The target is a Cro/C1-type helix-turn-helix domain from Eubacteriales.

Target sequence: MRYRLKEARLKRQLTQQEVATYIGISQRNYCDIERNKSNPSWTVAQRLENFFGVPASELLAEGEEEPV

Starting nanobody, numbered sequentially along the chain: EVQLVESGGGLVQPGGSLTLSCAASGSISNADVMAWYRQAPGKKRELVAGIISDGTANYMDSVKGRFTISRDNAKNSVYLQMNSLRAEDTAVYYCTALYIDRRLNSITRYWGQGTLVTVSS

This is the structural model for those sequences.
Amino acid sequence: MRYRLKEARLKRQLTQQEVATYIGISQRNYCDIERNKSNPSWTVAQRLENFFGVPASELLAEGEEEPV
Amino acid sequence: EVQLVESGGGLVQPGGSLTLSCAASGSISNADVMAWYRQAPGKKRELVAGIISDGTANYMDSVKGRFTISRDNAKNSVYLQMNSLRAEDTAVYYCTALYIDRRLNSITRYWGQGTLVTVSS
């Protein structure tokens, strides 16, 4: 699970479909990226960084969900 | 300030077609993303289709093969061709334009006023 990516999306109150559409990939591809089942291409990683304003290395970092 | 004006809504019979149009004014640059949402009475607003600046389009599953989104960057406009319309497509359709300001790490999303599409015999 890419917790930081999920948190970035939820803070903006966006669905996975909305993020996928806004960065130009399928919802299934985005879901797999967020769940750490696939890695994004360089282009997709750059689109995520530009969209969220957070370095792609941080967004795509692997980790467990942290309760707050 | 960016303003979005939708047009093309109306009453159509099942199986019919409509083309929705939306033009963005008040911006010197093209939107990074343009999209159509719809909201039926008593339902949540849902994303129907979106298109990014390079022409890559995405659709909700229920409209794939029936709806086509396109954009004209010279006019800063987006279109939704709706074919094989069904009663379940009845909704107010909203145009959106999304601008990403990479210098400010900000996203601004503009909404149109909505155009009503009614599919009824």

All structures and binding effects described here were predicted by computation, not measured.

## Step 1: Positions 33 and 98

Changing the nanobody by V33W+L98H was predicted to diminish binding greatly. V33 in CDR1 and L98 in CDR3 had both rested against Y22 on a target helix, and the variant could not be placed reliably on the target. A bulky indole and a polar imidazole may have been poor replacements for compact hydrocarbon around that ring. The starting design remained the incumbent.

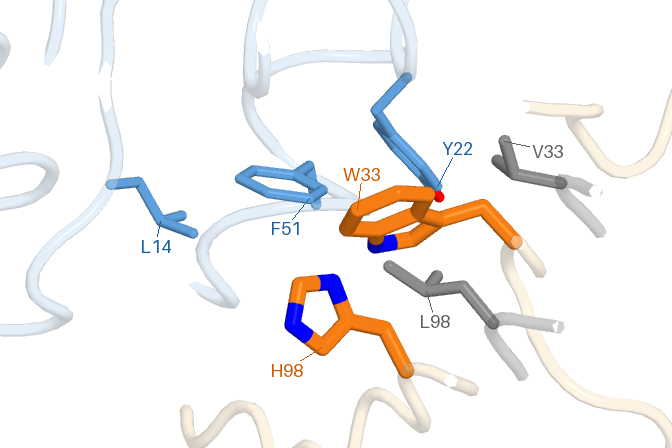
V33W+L98H near target L14, Y22 and F51, with old side chains in gray, new ones in orange and target residues in blue. Dashes in these pictures mark polar contacts in a single prediction; the text follows the consensus of the predictions, so the two can differ.

## Step 2: Positions 105 and 107

N105R+I107W, both in CDR3, ranked higher and became the incumbent. N105 had only grazed target G53, whereas R105 formed a salt bridge with target E49. W107 kept the isoleucine's contact with target F51, hydrogen-bonded to that residue's backbone and also reached target R12. Tryptophan offers a broad face and a hydrogen-bond donor that isoleucine lacks, although either change could have supplied the gain.

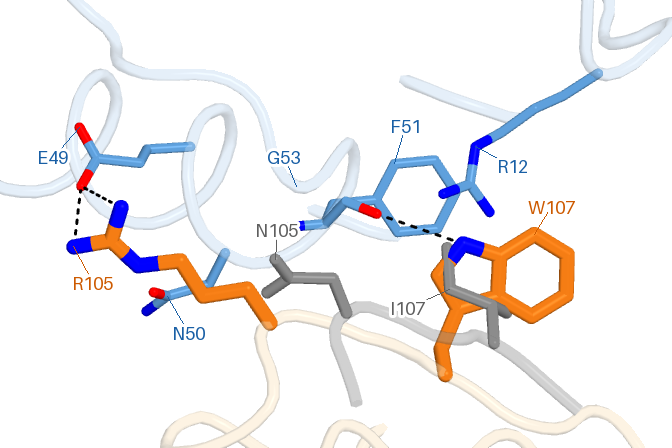
N105R+I107W beside target R12, E49, N50, F51 and G53.

## Step 3: Positions 100 and 105

With I100Q+R105L in CDR3, the design ranked far lower and was set aside. No dependable model of the complex emerged. Leucine could not reproduce the charge pairing between R105 and target E49, while glutamine put a polar group where I100 had lightly brushed target N50. Either might have unsettled the loop.

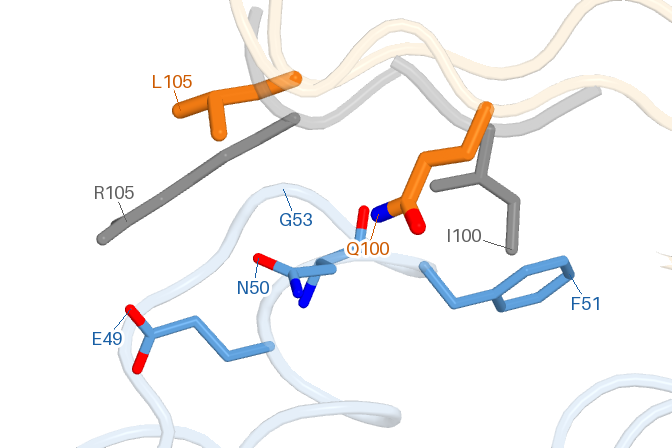
I100Q+R105L overlaid on the incumbent's pose, with target E49, N50, F51 and G53.

## Step 4: Positions 50 and 102

Predicted binding diminished sharply with G50Q+R102N, and the binding geometry became uncertain. In the incumbent, G50 of CDR2 lay just within reach of target T21, and R102 of CDR3 leaned on target N50. There may have been no room for glutamine at the glycine site, but its effect could not be separated from the loss of arginine.

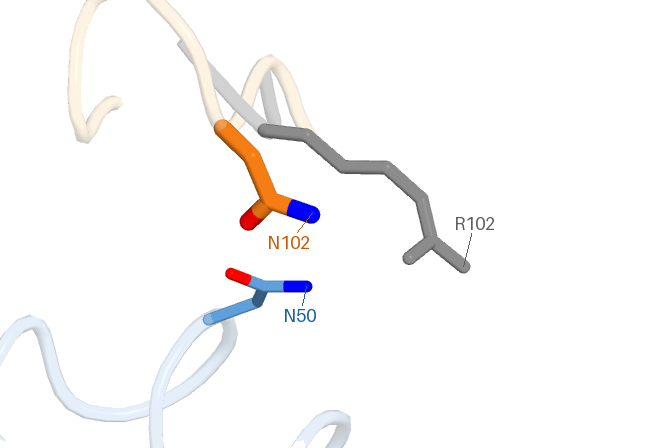
R102N superimposed on the incumbent's pose, next to target N50.

## Step 5: Positions 52 and 102

I52Y+R102T was predicted to boost binding, and both changes were carried forward. In CDR2, I52 had contacted only target G24. The larger tyrosine spread across target Y22, I23, G24 and R47, hydrogen-bonding to the last. T102 preserved the contact with target N50, which binder R105 now touched too. The wider coverage from Y52 offered a plausible explanation, though threonine may have contributed.

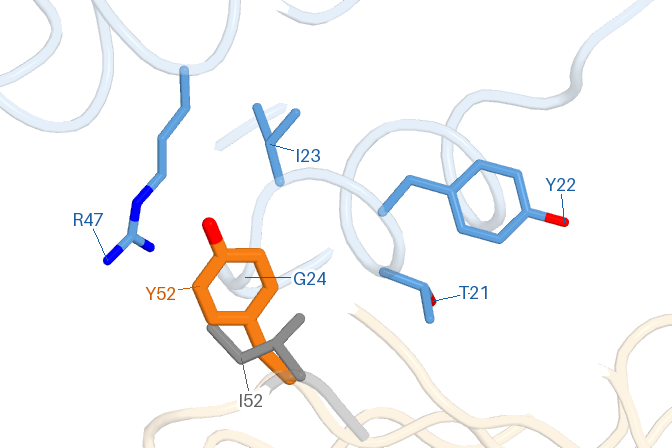
I52Y against target T21, Y22, I23, G24 and R47.

## Step 6: Positions 52 and 99

The Y52I+Y99D variant ranked lower than the incumbent. Restoring isoleucine shrank that position's footprint to target G24 and removed its hydrogen bond to target R47, while binder R105 lost touch with target N50. Position 99 in CDR3 had no consistent target partner before or after, so any cost of the aspartate was probably indirect.

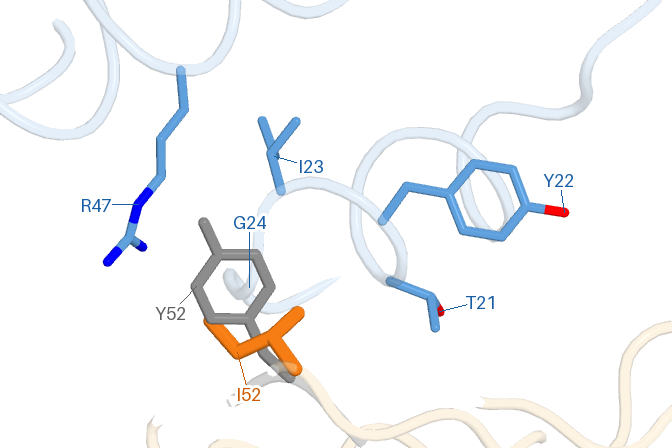
Y52I beside target residues T21 to G24 and R47.

## Step 7: Positions 52 and 58

Two CDR2 changes, Y52V+N58Y, were predicted to diminish binding severely, and left no trustworthy pose to inspect. Valine lacked the reach and hydroxyl of Y52. N58 had sat against target T21 and hydrogen-bonded to the backbone of target I25, a close polar fit that a large ring may have disrupted.

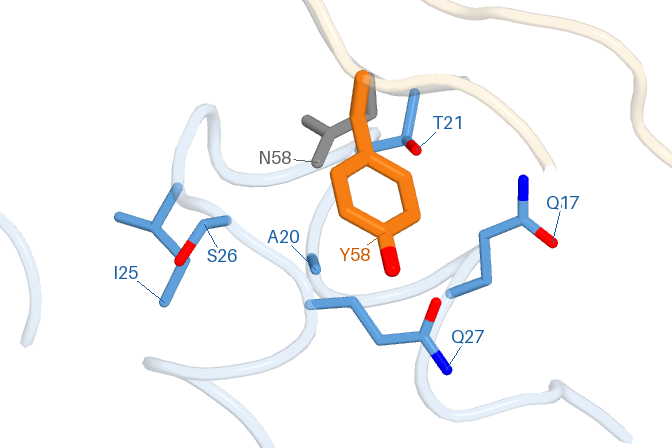
N58Y placed on the incumbent's pose, near target Q17, T21, I25 and Q27.

## Step 8: Positions 52 and 102

Y52K+T102N ranked far below the incumbent, with no well-defined complex. Lysine replaced the ring that had covered target Y22 through G24, and may have brought a positive charge too near target R47. What asparagine did to the contact between T102 and target N50 could not be determined.

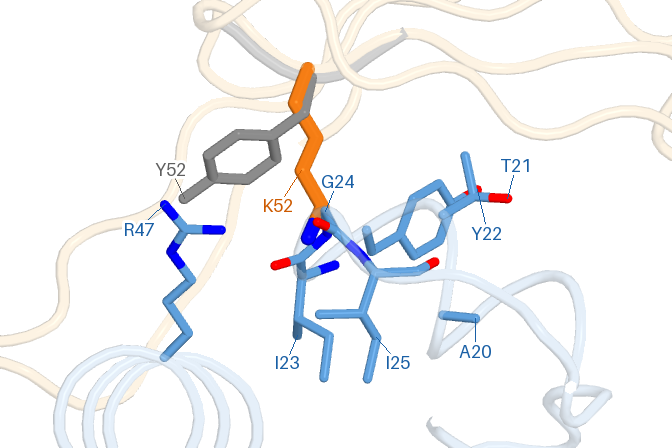
Y52K overlaid on the incumbent's pose, with target A20 through I25 and R47.

## Step 9: Positions 52 and 107

Combining Y52T+W107I greatly diminished predicted binding. The variant had no convincing placement on the target. Small branched side chains had replaced the aromatics of two separate patches, Y52 by target G24 and R47, and W107 by target R12 and F51. That probably sacrificed both packing and hydrogen bonds.

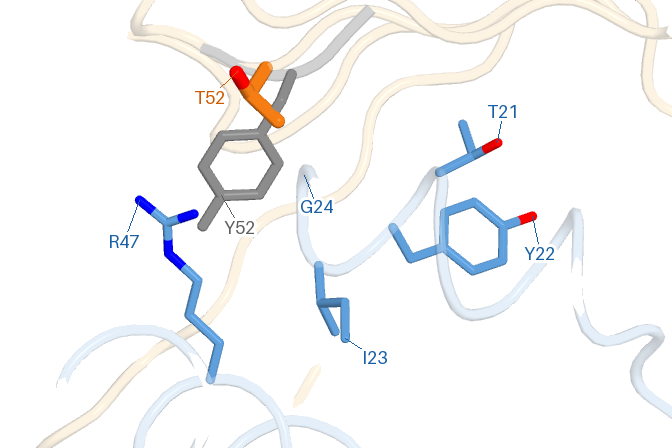
Y52T with target T21, Y22, I23, G24 and R47.

## Step 10: Positions 52 and 107

Y52I+W107R also ranked far lower, and its binding mode was unresolved. The drop exceeded that of step 6, which shared Y52I, suggesting that W107R was less well tolerated than Y99D. Arginine can donate hydrogen bonds, but it would have put a like charge beside target R12 and withdrawn an aromatic partner from target F51.

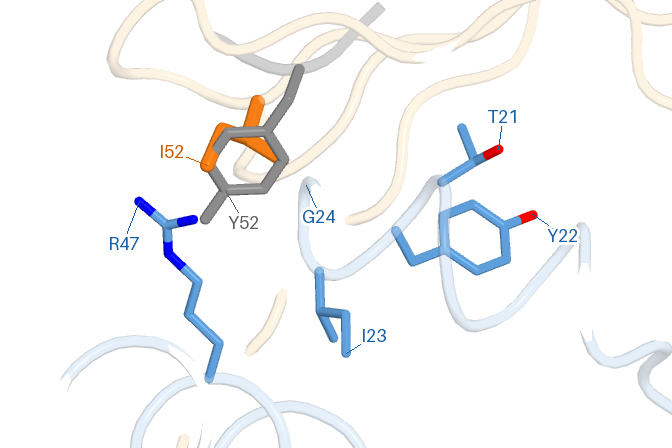
Y52I near target R47 and the stretch from T21 to G24.

## Step 11: Positions 54 and 58

The CDR2 pair D54E+N58W was predicted to diminish binding steeply, and yielded no reliable complex. Glutamate kept the charge that D54 had used to pair with target R47, but its extra length may have spoiled the geometry. Tryptophan, like tyrosine in step 7, may have been too large for the site beside target T21 and I25.

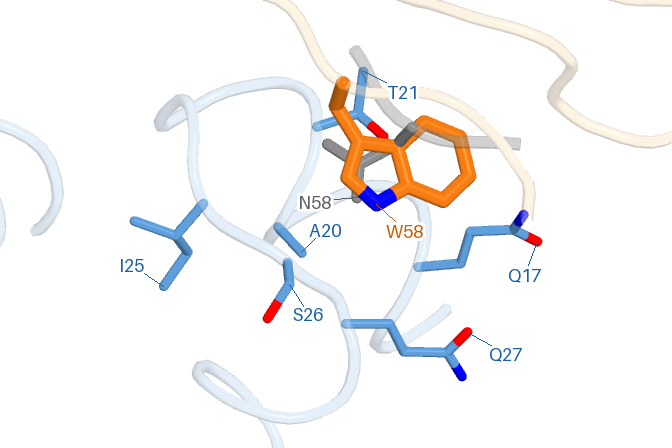
N58W among target Q17, A20, T21, I25, S26 and Q27.

## Step 12: Positions 50 and 58

A much lower ranking followed G50R+N58S, again without a credible pose. As in step 4, a long side chain replaced the glycine near target T21, consistent with crowding there. Serine was polar like N58, but possibly too short to reach the backbone of target I25.

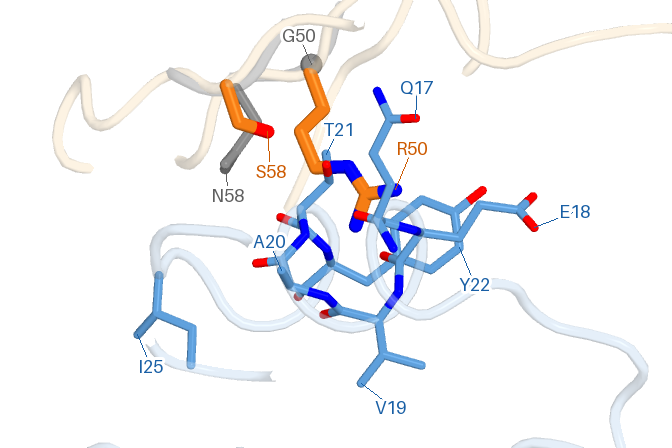
G50R+N58S superimposed on the incumbent's pose, with target Q17 through Y22 and I25.

## Step 13: Positions 52 and 59

Y52W+Y59E, both in CDR2, ranked far lower. W52 covered the same target residues as tyrosine but made no hydrogen bond to target R47, which also lost its salt bridge with binder D54. Binder N58 traded packing for a hydrogen bond at target T21, and binder R105 left target N50. Position 59 only skimmed target Q17 in either form. Poorer engagement of target R47 was a likely cost, though the added negative charge could also have mattered.

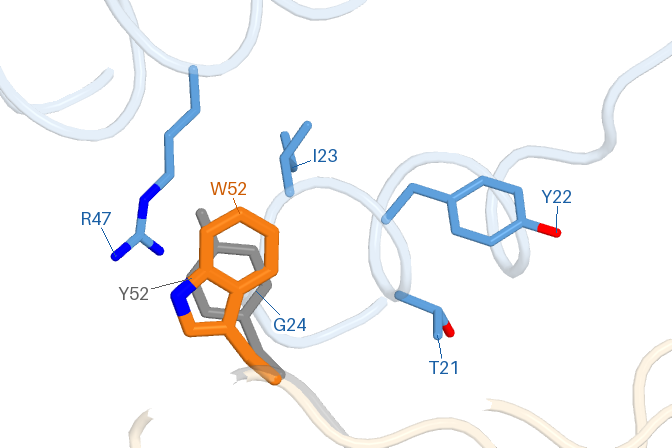
Y52W facing target T21, Y22, I23, G24 and R47.

## Step 14: Positions 52 and 98

Y52I+L98I was predicted to boost binding and became the incumbent. The nanobody shifted, bringing I52 against target Y22 and R47. I98 only grazed target Y22 and F51, but binder A35 and framework L47 now met target Y22, and binder V33 reached target F51. In exchange, binder L47, T56 and N58 gave up packing against target Q17, T21 and G24, respectively.

Y52I had appeared in lower-ranked variants in steps 6 and 10, so its effect seemed to depend on its partner. The different branching of isoleucine at 98 may have let neighboring side chains settle around the two target rings.

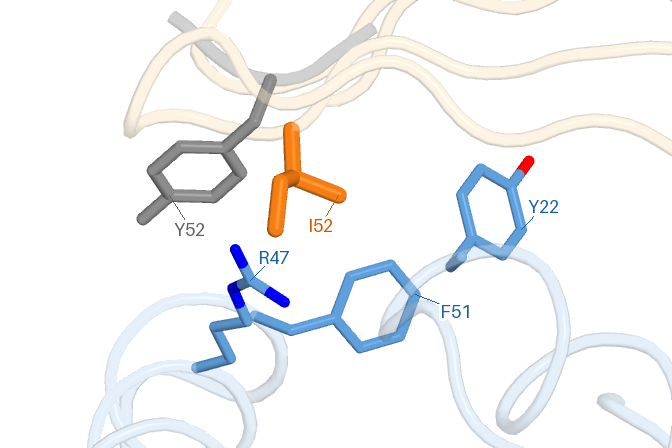
Y52I with target Y22, R47 and F51, the previous binder overlaid on the new pose.

## Step 15: Positions 107 and 109

In CDR3, W107M+R109M strongly diminished predicted binding. The incumbent's W107 now nestled among target R12, L14, F51 and F52, whereas methionine touched only F51 and lost the backbone hydrogen bond. M109 could not replace the hydrogen bond from R109 to target Y22. The pose moved, restoring some earlier CDR2 contacts but separating binder V33 from target F51 and binder A35 from target Y22.

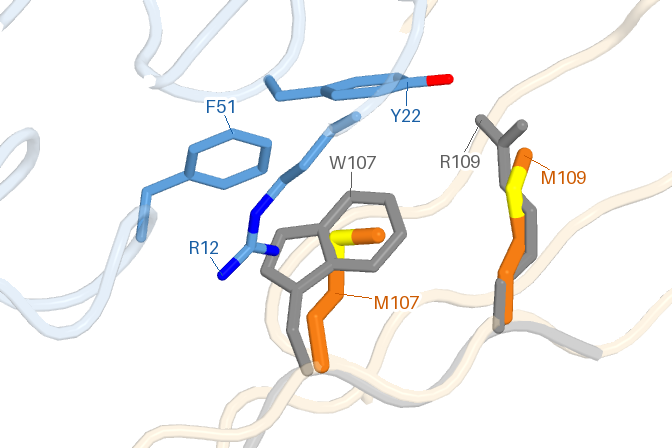
W107M+R109M near target R12, Y22 and F51, with the incumbent laid over the variant's pose.

## Step 16: Positions 54 and 105

The design carrying D54G+R105Y ranked much lower. It lost the salt bridges from D54 to target R47 and from R105 to target E58, that arginine's partner in the incumbent. Y105 hydrogen-bonded to target E49 and lay against target G53, but the nanobody shifted and its V33, A35 and L47 lost packing on the target's aromatic rings. The charge pairs may have helped hold the favored orientation.

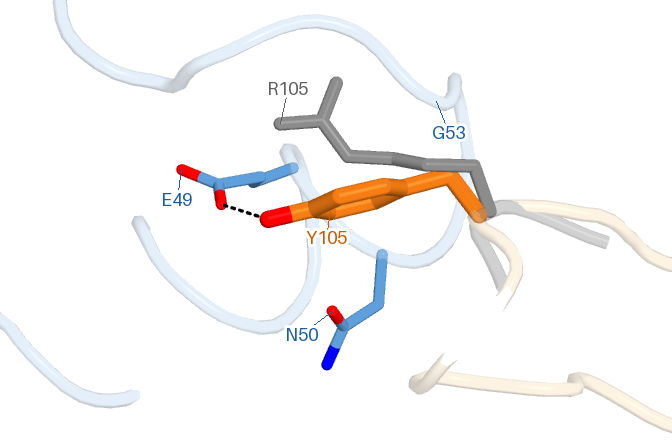
R105Y beside target E49, N50 and G53, with the incumbent superimposed on the variant's pose.

## Step 17: Positions 107 and 109

W107M+R109K was predicted to diminish binding by a wide margin. Lysine preserved the hydrogen bond to target Y22, yet M107 again reached only target F51 and the pose moved much as in step 15. Since keeping a positive hydrogen-bond donor at 109 did not rescue the design, the missing tryptophan was the likeliest shared cause.

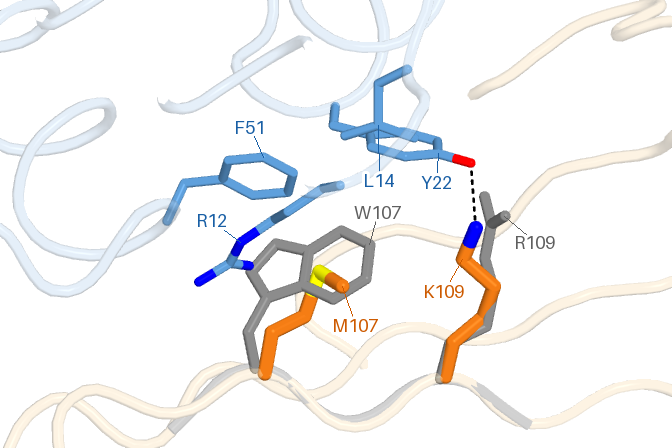
W107M+R109K with target R12, L14, Y22 and F51, the incumbent overlaid on the variant's pose.

## Step 18: Positions 35 and 98

A35G+I98V ranked far lower, leaving the incumbent in place. Each change removed a single carbon. In CDR1, G35 lost the alanine's contact with target Y22, while V98 lost the isoleucine's light touch on target Y22 and F51. The trimming probably left gaps around those rings, and glycine may also have loosened the binder's backbone.

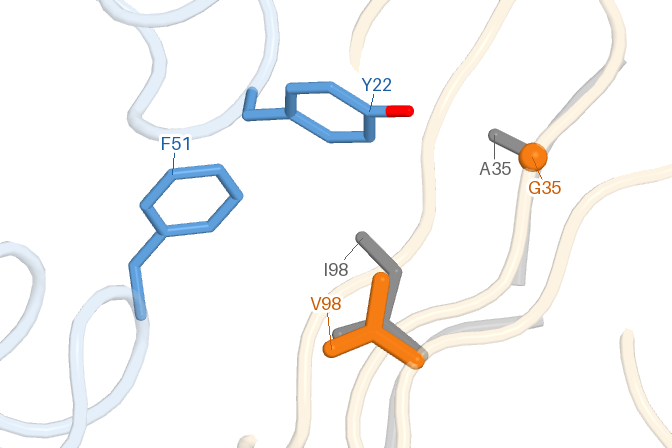
A35G+I98V next to target Y22 and F51.

## What the predictions favor

The best design came from step 14 and ranked far higher than the start, with a confidently modelled interface. It carried L98I+R102T+N105R+I107W, position 52 having returned to isoleucine.

Final sequence: EVQLVESGGGLVQPGGSLTLSCAASGSISNADVMAWYRQAPGKKRELVAGIISDGTANYMDSVKGRFTISRDNAKNSVYLQMNSLRAEDTAVYYCTAIYIDTRLRSWTRYWGQGTLVTVSS

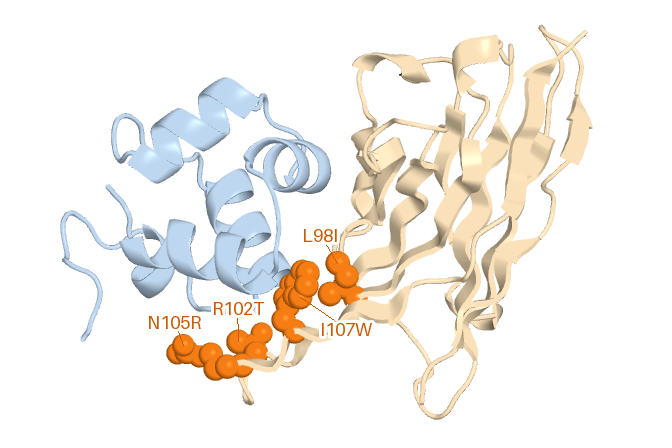
The whole final complex, with the target in pale blue, the binder in pale orange and side chains that differ from the start as orange spheres.

The predictions favor a close hydrophobic fit around target Y22 and F51. Binder V33, A35, L47 and I52 surrounded the tyrosine, V33 and I100 met the phenylalanine, and I98 lay lightly against both. Polar groups completed the site, with binder Y37 hydrogen-bonding to target E18 and Y22, and binder R109 to target Y22. At 107 the preference is for tryptophan, which spanned target R12, L14, F51 and F52 while bonding to the F51 backbone.

Around this core, the models favor complementary charges, with binder D54 facing target R47 and binder R105 facing target E58. Small polar residues suited the remaining contacts: binder T56 at target R47, binder N58 at the backbone of target Y22, and binder T102 at target G53. Position 52 accommodated tyrosine or isoleucine, apparently depending on the pose.

The rankings argue against long side chains at binder position 50, large rings at 33 or 58, trimming at 35 and 98, replacing W107, and removing the salt bridges. Because every variant changed two residues, these cautions apply most firmly to the combinations tried.